Q: The target is a DUF503 domain-containing protein from Bacillota.

Target sequence: MFIYLLEVELLLEDCYSLKDKRRIIRSILDYARNQLKISSCEISNHDTYNLTRLGFVTISNQRNLAKDMLEQWLERIISYYPVQLQHYIIEER

Starting nanobody, numbered sequentially along the chain: QVQLVESGGGLVQAGGSLRLSCAASGYTDIIYSVGWFRQAPGKEREGVAAMRLKDGRTLYADSVKGRFTISRDKGKNTVYLQMDSLKPEDTATYYCAALLKLSSSYGTQQWGQGTQVTVSS

A: All structures and binding outcomes here are computed predictions, and none comes from an experiment.

Q: What does p.Arg57Ser/p.Tyr106Ser do to the nanobody?

A: It is predicted to bind more tightly and becomes the template. Ser57 in CDR2 gives up a hydrogen bond to target Gln72, and Ser106 in CDR3 only grazes target His87 and Ile89, where tyrosine packed. The benefit may lie elsewhere: binder Arg52 switches its salt bridge from target Asp68 to Glu75, and binder Gln39 gains a hydrogen bond to target Asp14.

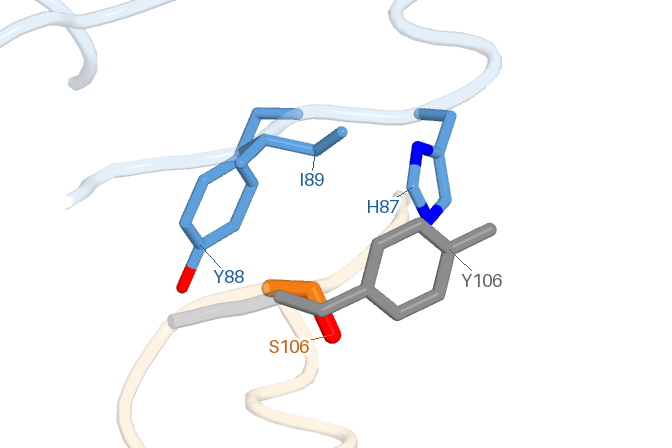
The p.Tyr106Ser replacement beside target His87, Tyr88 and Ile89, with the old side chain gray, the new one orange and target residues blue. The close-ups each come from a single predicted structure, whose polar contacts are dashed; the description keeps to bonds found in a majority of the models.

Q: What about p.Arg52Lys/p.Gly107Ser?

A: This variant is predicted to bind far more weakly, with no reliable pose. Lysine keeps the charge that paired with target Glu75 but lacks arginine's broad tip. Binder Gly107 bonds backbone to backbone with target Tyr88, where a side chain may not fit.

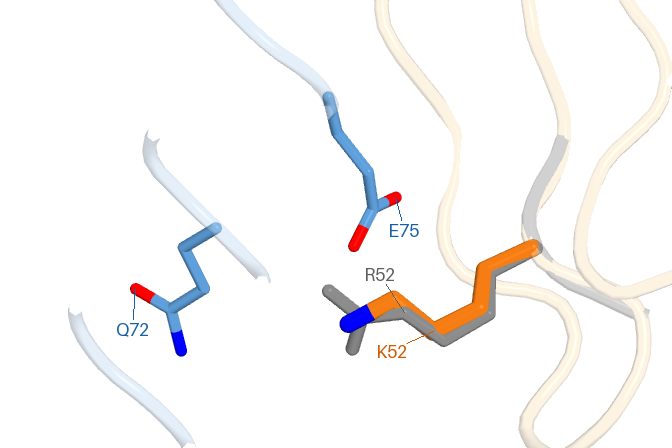
The p.Arg52Lys replacement laid onto the template's pose, near target Gln72 and Glu75.

Q: And p.Lys101Arg/p.Ser105Asn, both in CDR3?

A: It is predicted to bind more weakly. Arg101 keeps the salt bridge to target Glu71, and Asn105 keeps the backbone bond to target Ile90, so the contacts leave the loss unexplained.

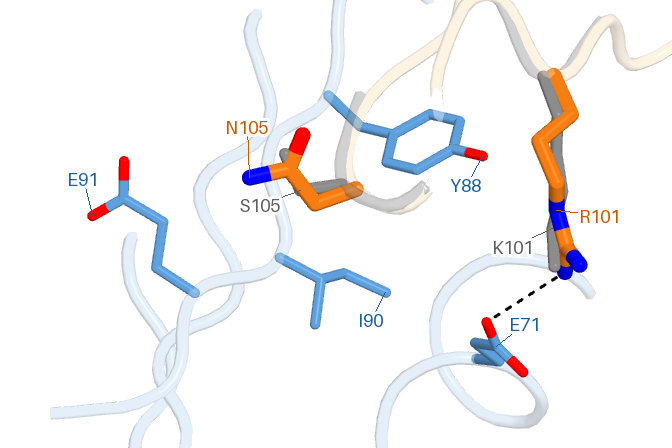
The p.Lys101Arg/p.Ser105Asn replacements with target Glu71, Tyr88, Ile90 and Glu91.

Q: How does p.Tyr32Val/p.Gln109Trp fare?

A: Predicted binding is much weaker, and the docking is uncertain. Tyr32 in CDR1 rested on target Glu75, while Gln109 in CDR3 packed against target Leu85 and hydrogen-bonded to its backbone. Bulky tryptophan may be unable to copy that arrangement.

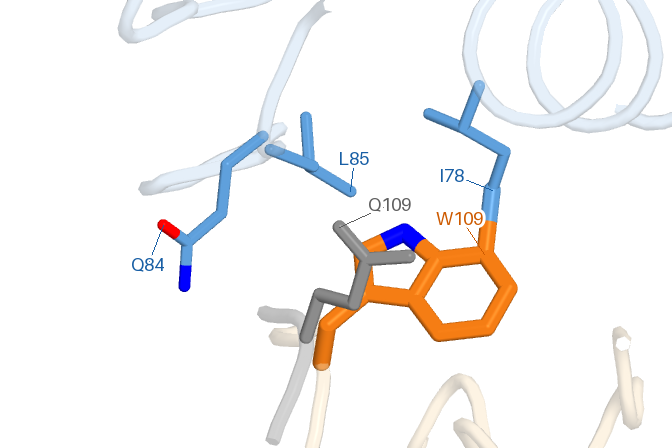
The p.Gln109Trp replacement with target Ile78, Gln84 and Leu85.

Q: What follows from p.Lys101Leu/p.Gly107Ser?

A: The nanobody is predicted to bind far more weakly, without a dependable pose. Leucine cannot form the salt bridge to target Glu71, and serine again replaces the glycine facing target Tyr88. Either could be responsible.

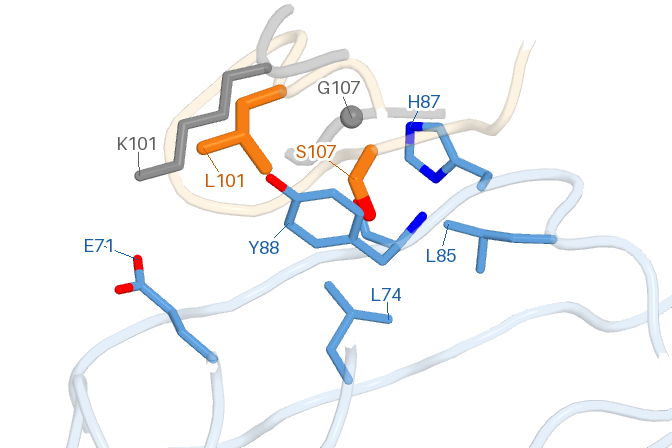
The p.Lys101Leu/p.Gly107Ser replacements laid onto the template's pose, near target Glu71, Leu74 and Tyr88.

Q: Next is p.Leu100Ala/p.Thr108Arg.

A: That pair is predicted to bind much more weakly. Binder position 100 only brushes target Tyr88 before and after, though leucine might support CDR3's shape. Arg108 loses threonine's hydrogen bond to the backbone of target Gln86 and makes no firm contact in return.

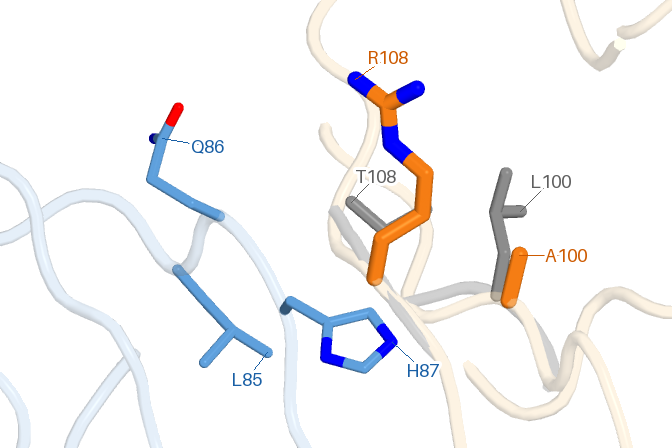
The p.Leu100Ala/p.Thr108Arg replacements with target Leu85, Gln86 and His87.

Q: What happens with p.Ser105Thr/p.Gly107Thr?

A: Far weaker binding is predicted, with no trustworthy pose. Both binder positions pair with the backbone of a target strand, at Ile90 and Tyr88. Threonine usually suits strands, but its branch may crowd this one.

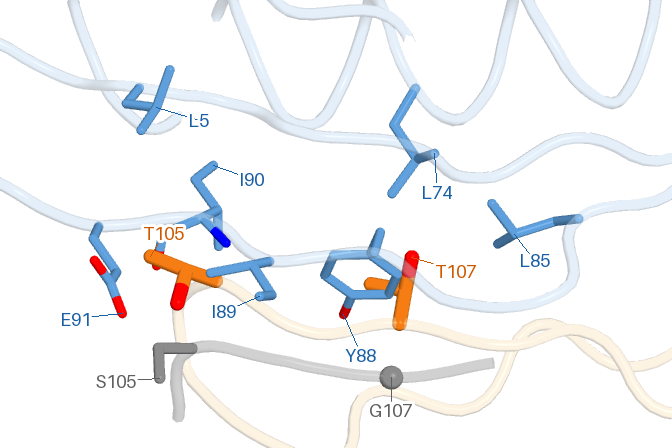
The p.Ser105Thr/p.Gly107Thr replacements laid onto the template's pose, near target Leu74, Tyr88 and Ile90.

Q: And p.Tyr32Gln/p.Ser33Arg/p.Thr108Ser?

A: This design is predicted to bind more tightly and is the new template. Gln32 trades packing on target Glu75 for a hydrogen bond to target Tyr88. Where serine had no stable contact, Arg33 reaches the target helix, lying against Glu75 and hydrogen-bonding to Ser79. These gains plausibly outweigh two losses: binder position 108's bond to target Gln86, and binder Lys101's salt bridge to target Glu71.

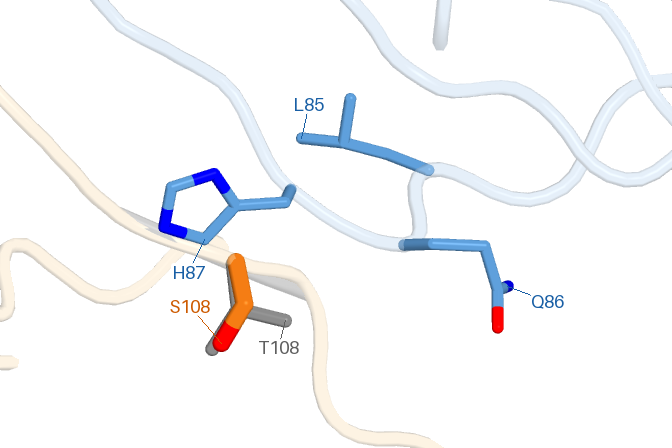
The p.Thr108Ser replacement with target Leu85, Gln86 and His87.

Q: What does p.Arg33Ser/p.Gln109Arg do?

A: It is predicted to bind far more weakly. Ser33 hydrogen-bonds to target Glu75 but no longer to Ser79, and Arg109 leaves target Leu85 for Ile78. Binder Arg52 shifts back to target Asp68, while binder Gln39 and Trp111 lose target Asp14 and Gln84. New contacts form, but apparently do not compensate.

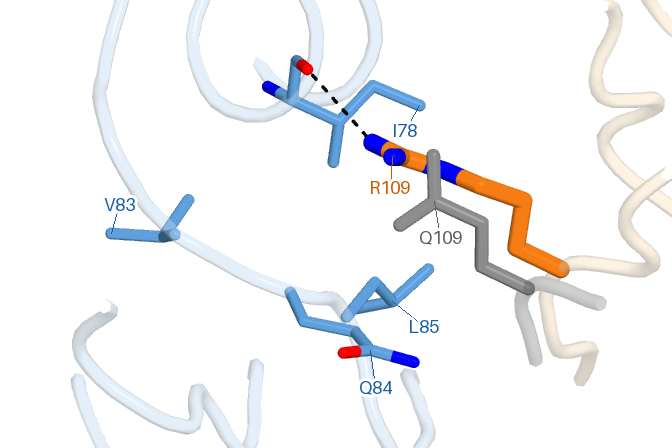
The p.Gln109Arg replacement with target Ile78, Val83, Gln84 and Leu85.

Q: How about p.Arg52Asn/p.Leu59Ile/p.Ser108Tyr?

A: Modelled binding is much weaker, and no pose is convincing. Neutral Asn52 cannot form a salt bridge to target Glu75, Ile59 reshapes a side chain that packed on target Tyr80, and Tyr108 adds bulk beside the target strand. Their effects cannot be separated.

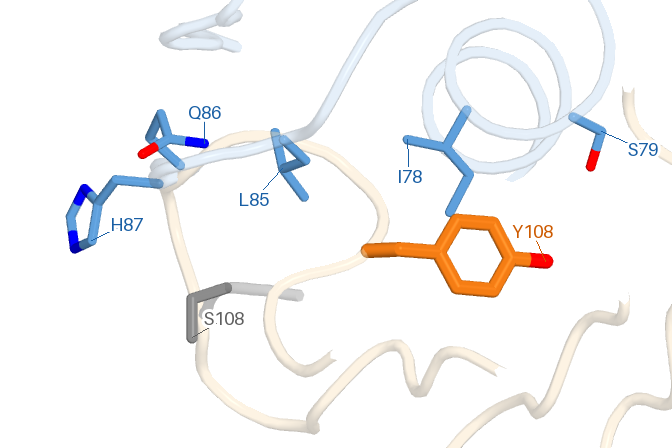
The p.Ser108Tyr replacement laid onto the template's pose, near target Leu85, Gln86 and His87.

Q: And p.Ser105Arg/p.Gly107Ser/p.Gln109Asp?

A: The variant is predicted to bind far more weakly and has no reliable placement. All three original residues bonded to the target strand's backbone. Besides the loss of glycine, aspartate is shorter than glutamine and lacks its hydrogen-bond donor, which may matter at target Leu85.

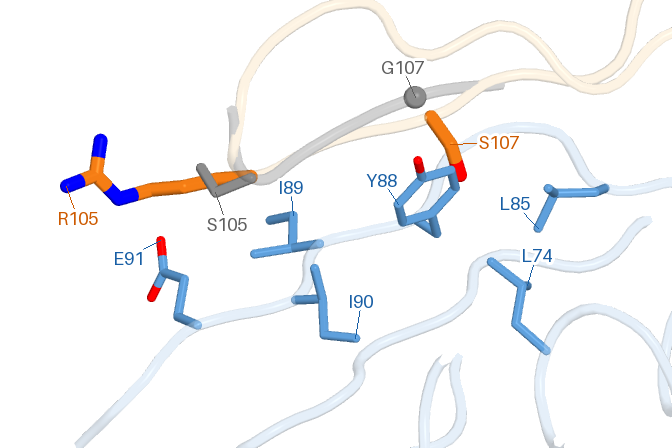
The p.Ser105Arg/p.Gly107Ser replacements laid onto the template's pose, near target Tyr88, Ile89 and Ile90.

Q: What comes of p.Arg33Lys/p.Leu59Tyr?

A: Much weaker binding is expected, with the pose in doubt. Lysine may not reproduce arginine's contacts with target Glu75 and Ser79, and tyrosine may be too large against target Tyr80.

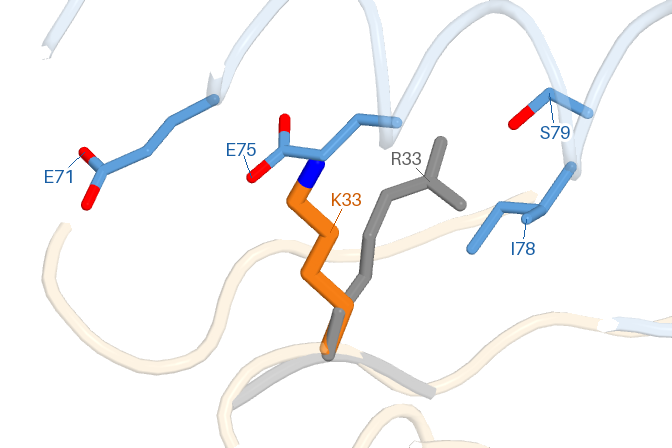
The p.Arg33Lys replacement laid onto the template's pose, near target Glu75, Ile78 and Ser79.

Q: Now p.Ser106Tyr/p.Gln109Leu?

A: This is predicted to bind far more weakly. Tyr106 regains packing on target His87 and Ile89. Leu109 still touches target Leu85, but its nonpolar side chain cannot make glutamine's hydrogen bond, and binder Leu99 loses contact with target Ile78.

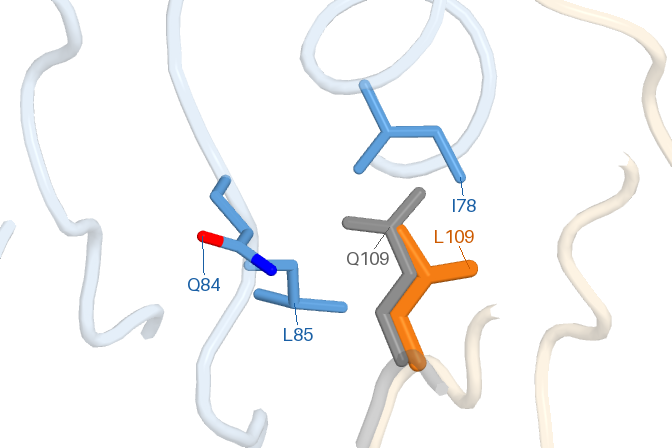
The p.Gln109Leu replacement with target Ile78, Gln84 and Leu85.

Q: And p.Arg33Ser/p.Ser106Tyr?

A: It is predicted to bind more weakly. Ser33 loses the bond to target Ser79 and hardly reaches Glu75, while Tyr106 again packs on target His87 and Ile89. Each replacement fared worse when paired with a change at binder position 109, which suggests that Gln109 matters.

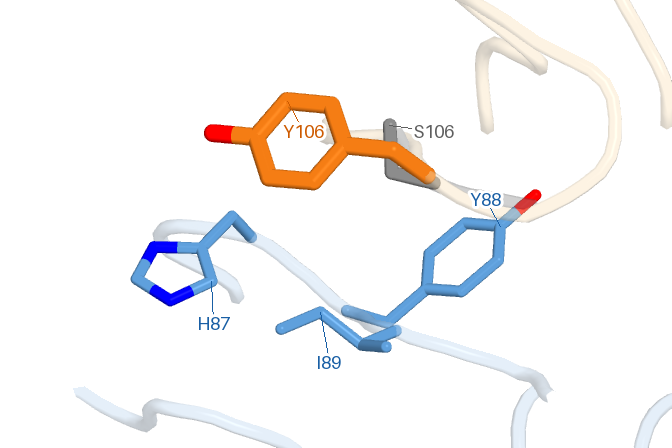
The p.Ser106Tyr replacement with target His87, Tyr88 and Ile89.

Q: What does p.Gln32Ile/p.Arg33Tyr give?

A: The design is predicted to bind more tightly and takes over as the template. Ile32 gives up the hydrogen bond to target Tyr88. Tyr33 keeps the contacts with target Glu75 and Ser79 and adds packing on Ile78. A ring with a polar tip seems suited to this partly hydrophobic helix face, though this round does not isolate it.

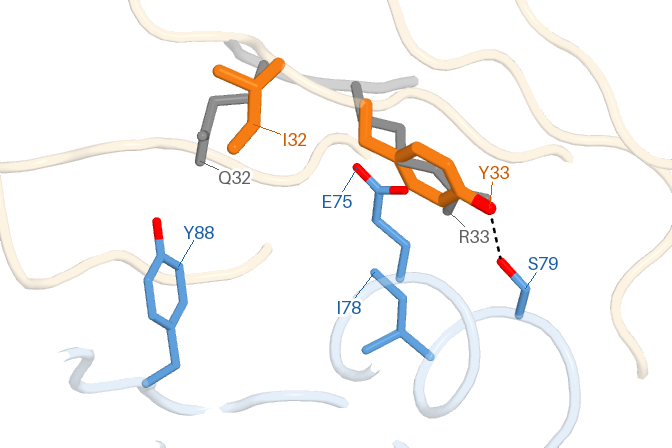
The p.Gln32Ile/p.Arg33Tyr replacements with target Glu75, Ile78, Ser79 and Tyr88.

Q: How does p.Ser105Thr/p.Gly107Ile do?

A: It is predicted to bind far more weakly, with no credible pose. Branched side chains again occupy the positions that paired with target Ile90 and Tyr88, and may obstruct the backbones' approach.

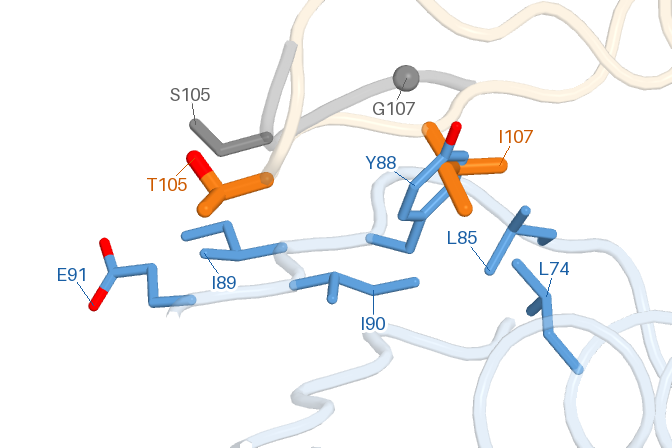
The p.Ser105Thr/p.Gly107Ile replacements laid onto the template's pose, near target Leu74, Tyr88 and Ile90.

Q: And p.Lys101Arg/p.Ser108Thr?

A: Predicted binding is about the same, so the template stays. Arg101 avoids lysine's closeness to the like-charged target Lys67, and Thr108 restores the bond to target Gln86, yet together they bring no evident benefit.

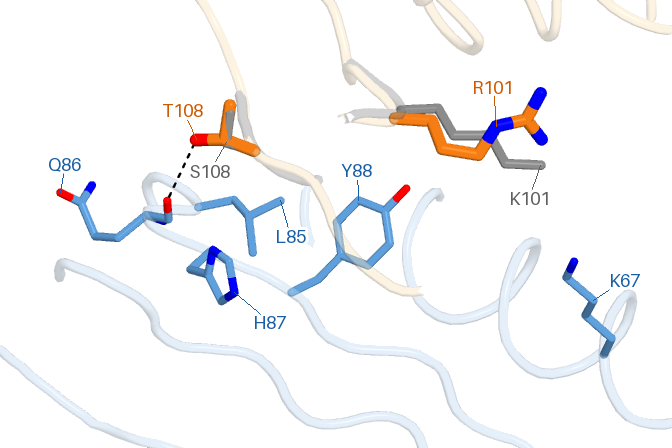
The p.Lys101Arg/p.Ser108Thr replacements with target Lys67, Gln86 and Tyr88.

Q: Which design comes out best overall?

A: The one carrying p.Tyr32Ile/p.Ser33Tyr/p.Arg57Ser/p.Tyr106Ser/p.Thr108Ser relative to the start. It is predicted to bind far more tightly than the starting nanobody, with a confidently modelled interface.

Final sequence: QVQLVESGGGLVQAGGSLRLSCAASGYTDIIIYVGWFRQAPGKEREGVAAMRLKDGSTLYADSVKGRFTISRDKGKNTVYLQMDSLKPEDTATYYCAALLKLSSSSGSQQWGQGTQVTVSS

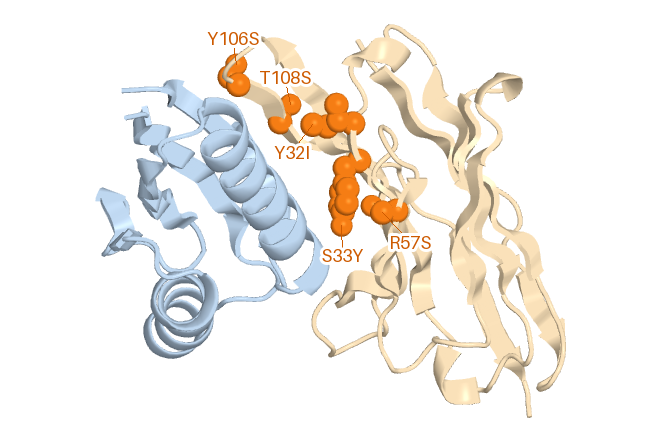
The final complex, with the target pale blue, the binder pale orange and side chains that differ from the start as orange spheres.

Q: What does this target want from a binder?

A: The predictions favor a CDR3 that pairs with the target strand: small Ser105 opposite Ile90, Gly107 opposite Tyr88, and Gln109 hydrogen-bonding to Leu85. Serine suffices at binder positions 106 and 108.

Along the target helix, they favor a large residue with a polar tip at binder position 33, best of all the tyrosine, and Arg52 to pair with target Glu75. Binder Leu99, Phe37 and Leu59 supply hydrophobic packing on target Leu74, Ile78 and Tyr80. Binder Glu44 and Arg45 add salt bridges to target Arg23 and Glu13.

They disfavor replacing binder Gly107, Gln109 or Arg52, or putting bulk at position 108. Every such variant is predicted to bind far more weakly, although each carries other replacements too.